A binder for this site has to cover a helical patch of aromatic and aliphatic side chains while also accommodating the positively charged lysines and arginine beside them. The target is a SpoIIAA-like protein from Flavobacteriaceae, and the binder is a 65-residue miniprotein that meets it with two helices. All structures and binding effects here are a prediction model's presumably reasonable guesses, and none has been measured.

Target sequence: MTSIQTDQNIVYTIAEGQLDDEDYNRIIPLLKEKIDNFGKVRWYFEMKDFTGWTFSAMWKDLKFDVKNRNNLERVAMVGDKTWEKQLTQLMKPFTEAEIKFYESEDREKARYWIKAITDEDQ

Starting binder: MTIEQLKRLKKRSSDIIIDLVYIFDELEEAGADPKYIEAVEDAGEEVFSTYVELVAELTEKEAAQ

A model of the two together, with the target as the first chain:
């Protein structure tokens, strides 16, 4: 169950519950479209009552990240739980993107950072 | 396991996963027998499962310090 919005070179994803293959089948084409149109894509990923991925969905994510490791520019991870913060560490080896984790109370900082032209003060 | 052992195993596991993704992609592009593609994907699943557990254990030990 995923809400998706896009703006320029950014894909905003709010994941609720478990992320499965159908969710990734909706997300990945949009990420590829941004890469095609802008060269690089930025990904805002918010976890709201999030329980994780199916393995199949996580494998799709890994394949995308590795194949496009130079085309992901920024990933903002937003969540509250300890394991959600661990998720940032899980993903780092598979991409060249700058990945930052934000607590849900700091989601506006995450939204600012994902849109910023330069990495000011953050 | 020690934190240093876990860090080393985490890196080795992620490097293997990356190579398996490249092998999968190359086999798919070549139109290889589906048995080869399935075998590589199964291996990826096994290594990734181990990788996730190593990351969790490493995180737990680092938090305990």
């Amino acid at each position: 169950m995923t809400s998706i919005q896009t703006d320029q070179n950014i894909v905003y994803t709010i994941a609720e519950g478990q992320l499965d293959d159908e969710d990734y089948n909706r997300i990945i084409p949009l990420l590829k479209e941004k890469i095609d149109n802008f060269g690089k894509v930025r990904w805002y990923f918010e976890m709201k009552d999030f329980t994780g991925w199916t393995f199949s969905a996580m494998w799709k994510d890994l394949k995308f990240d590795v194949k496009n490791r130079n085309n992901l520019e920024r990933v903002a991870m937003v969540g509250d739980k300890t394991w959600e913060k661990q998720l940032t560490q899980l993903m780092k080896p598979f991409t060249e993107a700058e990945i930052k984790f934000y607590e849900s109370e700091d989601r506006e900082k995450a939204r600012y950072w994902i849109k910023a032209i330069t990495d000011e003060d953050q | 396991m020690t934190i240093e052992q876990l860090k080393r195993l985490k890196k080795r596991s992620s490097d293997i996963i990356i190579d398996l993704v490249y092998i999968f992609d190359e086999l798919e592009e070549a139109g290889a027998d589906p048995k080869y593609i399935e075998a590589v994907e199964d291996a990826g699943e096994e290594v990734f499962s181990t990788y996730v557990e190593l990351v969790a254990e490493l995180t737990e030990k680092e938090a305990a310090q």

Each step makes replacements in the template, the best design so far, and is judged against it. Positions always refer to the binder, and named residues belong to the target unless marked as the binder's.

## Step 1: position 45

Q: Binder E45, on helix 2, rests against F55. Only replacements that improve binding are kept. Does E to K at position 45 qualify?

A: It qualifies; predicted binding goes up, and this becomes the template. Lysine touches both F55 and W59. The gain may come from removing a negative charge beside these aromatic rings.

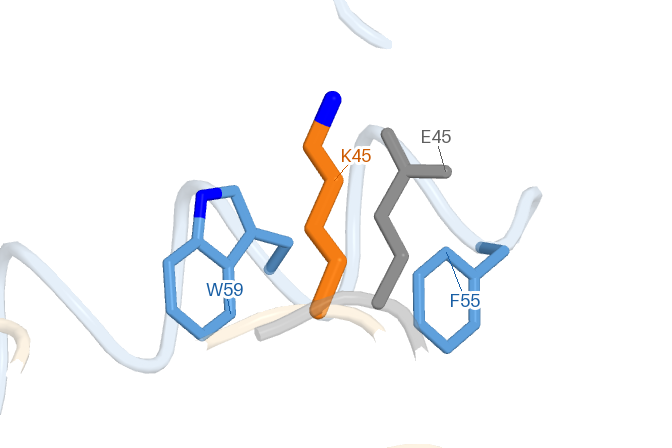
E to K at position 45 near F55 and W59, with the old side chain gray, the new one orange and target residues blue. The close-ups each come from a single predicted structure, whose polar contacts are dashed; a bond that most other predictions lack is treated as absent in the text.

## Step 2: positions 45 and 52

Q: Binder K45 touches F55 and W59, and binder V52, also on helix 2, touches L90. Should I worry about K to R at position 45 with V to D at position 52?

A: No, the pair seems to leave modelled binding alone, so the template stays. Arginine keeps only F55, and aspartate hardly reaches L90. A salt bridge to K63 passes from binder D25's helix 2 counterpart, binder E41, to binder D25 itself, perhaps cushioning the losses.

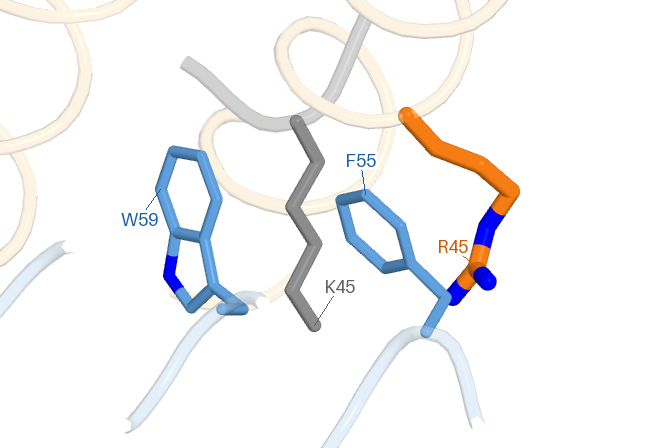
K to R at position 45, with F55 and W59.

## Step 3: positions 24 and 52

Q: Binder F24, on helix 1, leans on K63, and binder V52 on L90. Does F to H at position 24 with V to I at position 52 weaken the hold?

A: No, the predicted hold is about the same, and neither is kept. Histidine hydrogen-bonds to W59 and K63, while isoleucine stays on L90. Binder E41 loses its polar links to W59 and K63, which suggests an even trade.

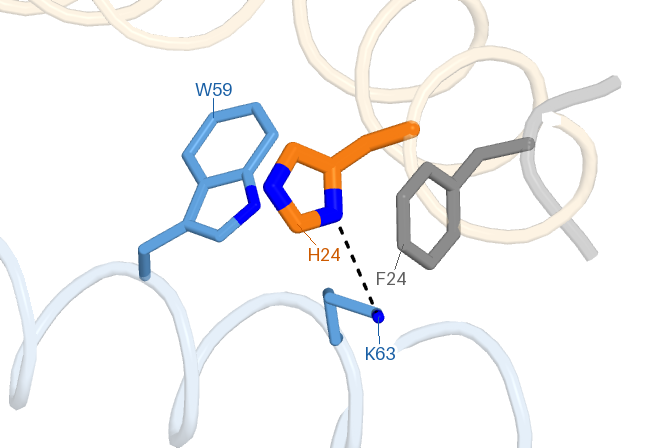
F to H at position 24, with W59 and K63.

## Step 4: positions 17 and 48

Q: Binder I17, on helix 1, contacts L62 and F94. Binder F48, on helix 2, sits among F55, M58, W59, L62 and L90. Does I to V at position 17 with F to L at position 48 earn a place?

A: It doesn't; computed binding is flat. Valine keeps both partners, and leucine loses only L90. Somewhat smaller nonpolar side chains apparently suffice.

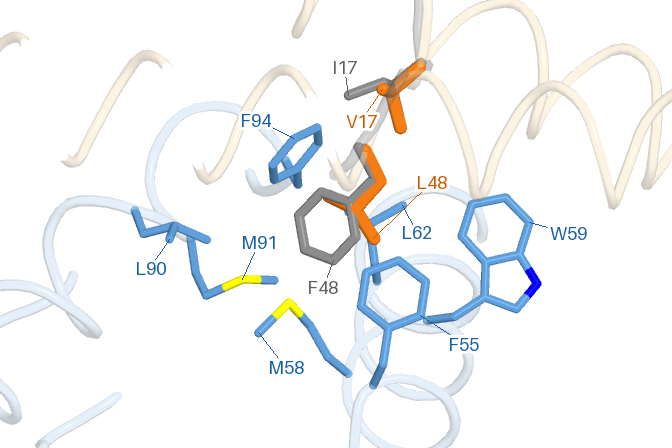
F to L at position 48 and I to V at position 17, with F55, M58, W59, L62, L90 and F94.

## Step 5: positions 41 and 44

Q: On helix 2, binder E41 hydrogen-bonds to W59 and forms a salt bridge with K63, while binder G44 just grazes W59. Is E to H at position 41 with G to W at position 44 cause for concern?

A: No, predicted binding hardly moves, and the template stands. Histidine touches W59 but loses both polar links. Tryptophan covers F55, M58 and W59 as binder F48 gives up F55 and W59, so it may largely take over existing packing.

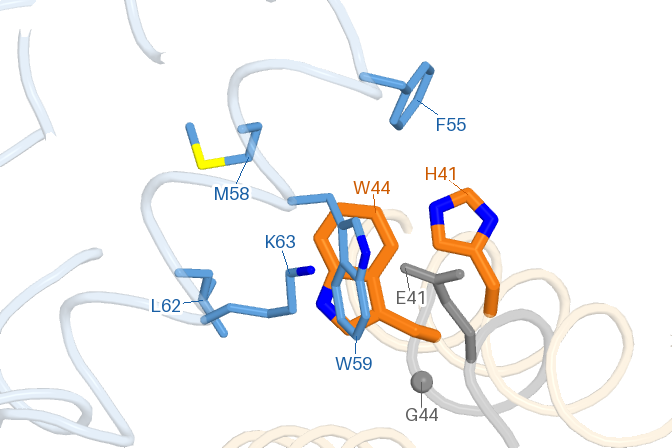
G to W at position 44 and E to H at position 41, with F55, M58, W59, L62 and K63.

## Step 6: position 25

Q: Binder D25, on helix 1, forms a salt bridge with K67. Does D to E at position 25 loosen the grip?

A: No, the modelled grip is essentially unaffected, and aspartate stays. Glutamate makes the same bridge, so its extra length seems to add nothing.

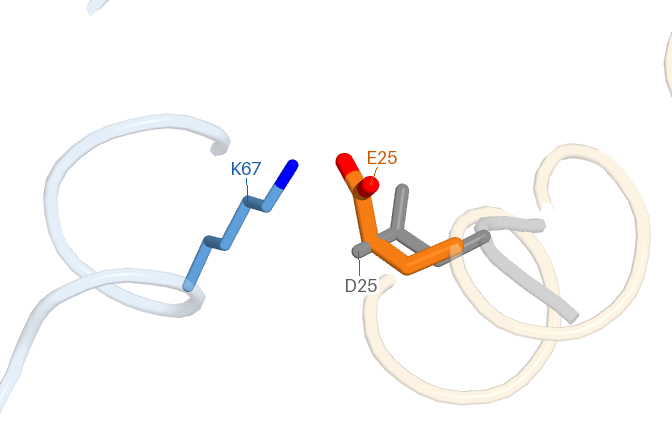
D to E at position 25, with K67.

## Step 7: position 41

Q: Binder E41 lies against W59, hydrogen-bonds to it and pairs with K63. Does E to D at position 41 count as an improvement?

A: It does; predicted binding rises, and aspartate enters the template. It keeps both polar links without lying against W59. Binder I17 now reaches W59, while binder D25 loses its bridge to K67. The shorter acid may let the helices settle better around W59.

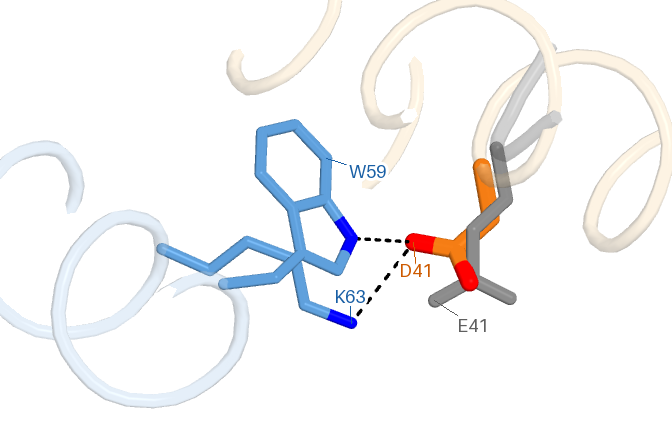
E to D at position 41, with W59 and K63.

## Step 8: position 22

Q: Binder Y22, on helix 1, touches V66 and hydrogen-bonds to R69. Should I fear for binding with Y to M at position 22?

A: No, binding is expected to stay level, and the template is unchanged. Methionine scarcely meets either partner, suggesting that these contacts contribute little.

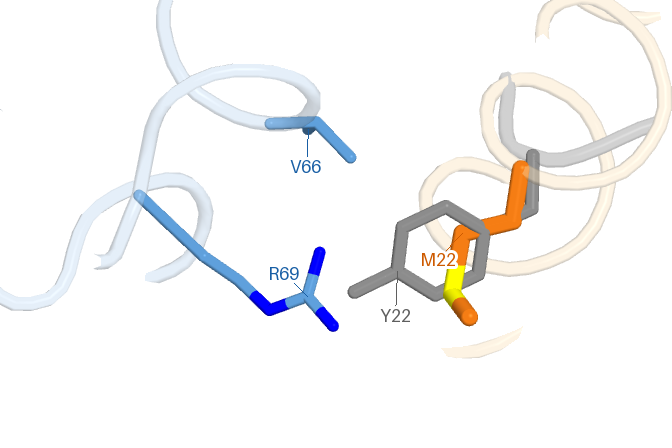
Y to M at position 22, with V66 and R69.

## Step 9: position 48

Q: Binder F48 nestles against F55, M58, W59, L62 and L90. Does F to H at position 48 reduce the hold?

A: Yes, the predicted hold is reduced, so phenylalanine stays. Histidine keeps every partner but L90. Leucine lost that same contact in step 4 without evident cost, so histidine's polarity is the likelier problem.

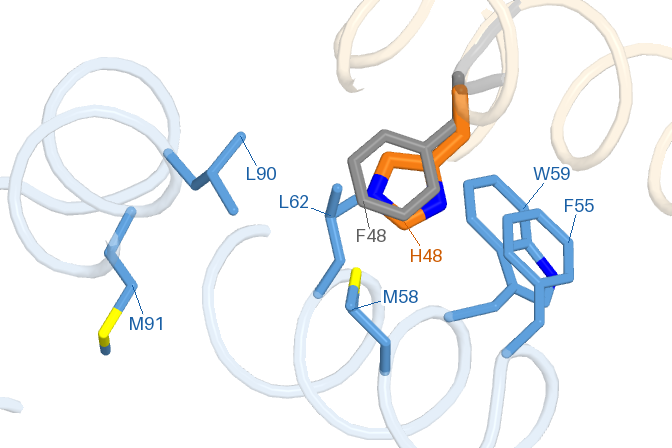
F to H at position 48, with F55, M58, W59, L62 and L90.

## Step 10: position 48

Q: With binder F48 still in that nonpolar cluster, does F to W at position 48 make the cut?

A: It doesn't; computed binding falls sharply. Tryptophan keeps all the partners and adds F94, but binder V21 loses W59 and binder K45 loses F55. The larger ring probably crowds the interface.

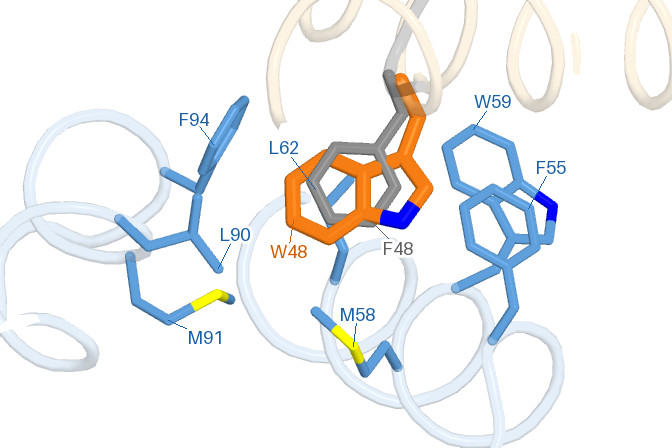
F to W at position 48, with F55, M58, W59, L62, L90 and F94.

## Step 11: position 45

Q: Binder K45 lies across F55 and W59. Should K to S at position 45 worry me?

A: No, modelled binding is little changed, and lysine remains. Serine touches only W59 yet does about as well, suggesting that step 1 owed more to losing glutamate than to gaining a positive charge.

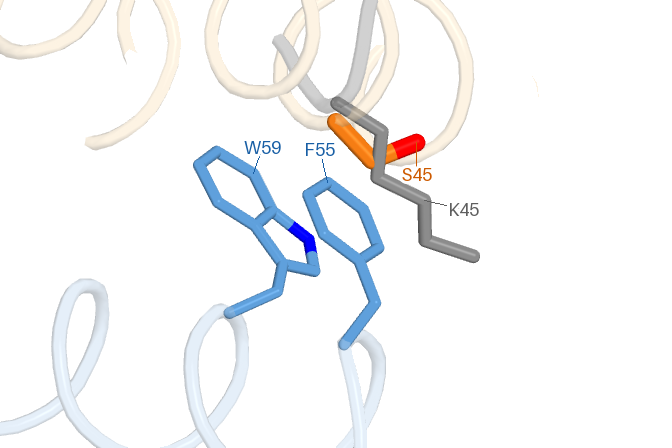
K to S at position 45, with F55 and W59.

## Step 12: positions 52 and 59

Q: On helix 2, binder V52 touches L90 and binder T59 touches Q86. Does V to L at position 52 with T to F at position 59 weaken the hold?

A: No, the predicted hold becomes firmer, and both join the template. Leucine spans F55, M58 and L90, though binder F48 loses L90. Phenylalanine at position 59 stays on Q86. Leucine's wider nonpolar reach is a plausible cause, but neither replacement is tested alone.

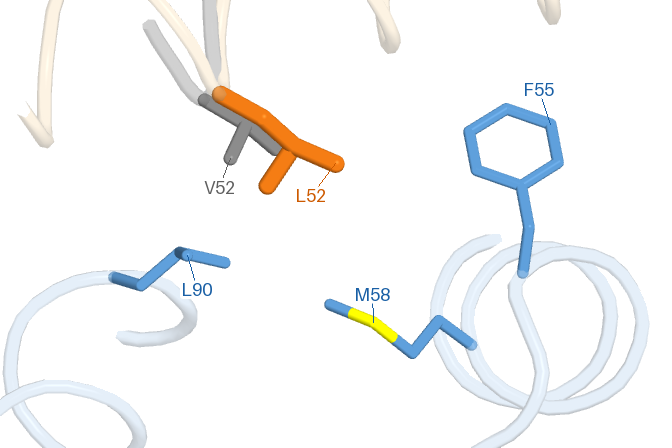
V to L at position 52, with F55, M58 and L90.

## Step 13: position 49

Q: Binder S49, on helix 2, contacts F55. Does S to A at position 49 qualify as a gain?

A: It doesn't; predicted binding is flat, and serine stays. Alanine also meets F55, so the hydroxyl appears dispensable.

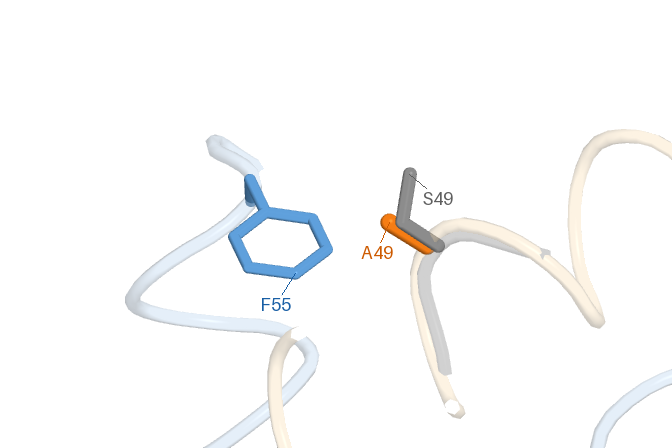
S to A at position 49, with F55.

## Step 14: positions 14 and 22

Q: On helix 1, binder S14 sits against P93 and F94, and binder Y22 against V66 and R69. Should I be wary of S to L at position 14 with Y to H at position 22?

A: Yes, binding is predicted to worsen, and both are dropped. Leucine keeps P93 and F94, histidine hardly reaches its partners, and binder Y51 loses its hydrogen bond to the L90 backbone. Extra bulk at position 14 may shift the packing, although the two effects cannot be separated.

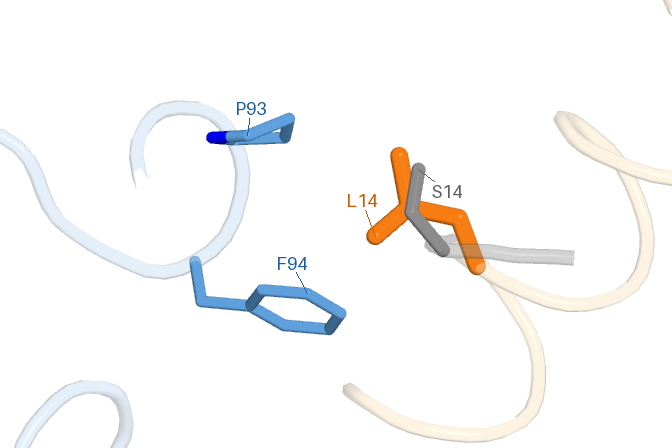
S to L at position 14, with P93 and F94.

## Step 15: position 17

Q: Binder I17 fits among W59, L62 and F94. Does I to Y at position 17 lessen the grip?

A: Yes, the predicted grip is far weaker, so isoleucine stays. No reliable bound arrangement emerges, leaving no contacts to interpret. A large ring with a polar tip may simply not fit.

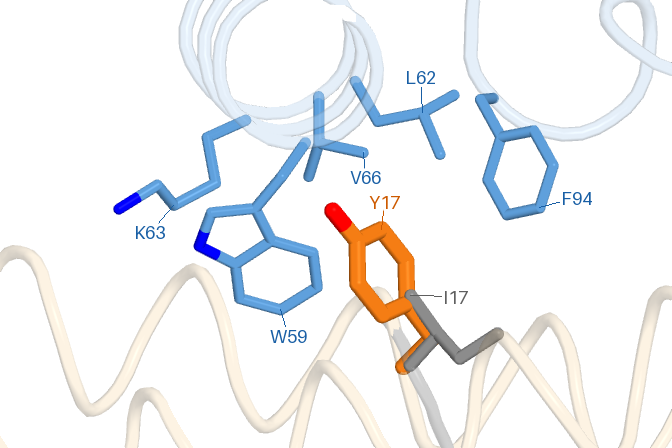
I to Y at position 17, with W59, L62, K63, V66 and F94.

## Step 16: positions 22 and 48

Q: Binder Y22 contacts V66 and R69, and binder F48 contacts F55, M58, W59 and L62. Is Y to P at position 22 with F to Y at position 48 worth keeping?

A: It isn't; computed binding goes down. The new tyrosine keeps the same partners, but proline makes no lasting contact, binder I17 loses W59 and binder I18 loses V66. Proline may distort helix 1, the added hydroxyl may suit the nonpolar cluster poorly, or both.

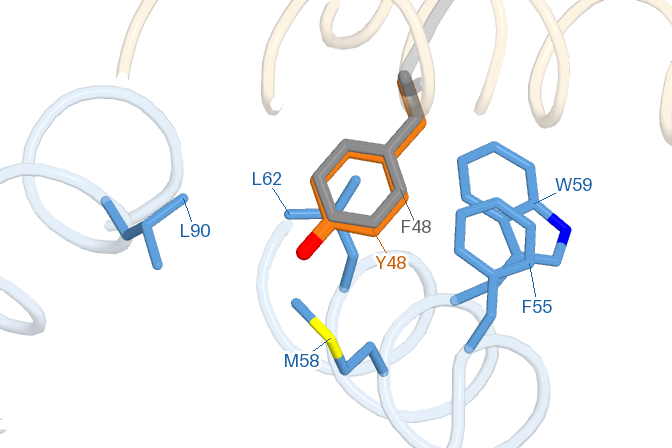
F to Y at position 48, with F55, M58, W59, L62 and L90.

## What the target wants

The best design is the template from step 12, predicted to bind far better than the start. It carries E to D at position 41, E to K at position 45, V to L at position 52 and T to F at position 59.

Final binder: MTIEQLKRLKKRSSDIIIDLVYIFDELEEAGADPKYIEAVDDAGKEVFSTYLELVAELFEKEAAQ

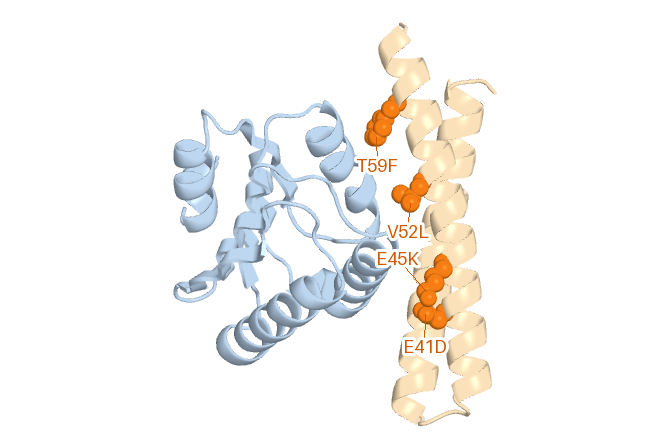
The final complex, with the target pale blue, the binder pale orange and side chains that differ from the start as orange spheres.

The predictions favor a closely fitted nonpolar core: isoleucine or valine at position 17, phenylalanine or leucine at position 48, and leucine at position 52 together with phenylalanine at position 59. Binder I18, V21 and Y51 also line the interface but are never varied. Beside the core, the predictions favor a short acid at position 41 to link W59 and K63, and lysine or serine over glutamate at position 45. Positions 25 and 49 tolerate conservative replacements, and position 22 accepts methionine.

The predictions argue most strongly against tyrosine at position 17 and tryptophan at position 48, and also against histidine at position 48. On paired evidence only, they disfavor leucine at position 14, histidine or proline at position 22, and tyrosine at position 48. At the center of this site, they favor a nonpolar side chain that fits over a larger one that touches more.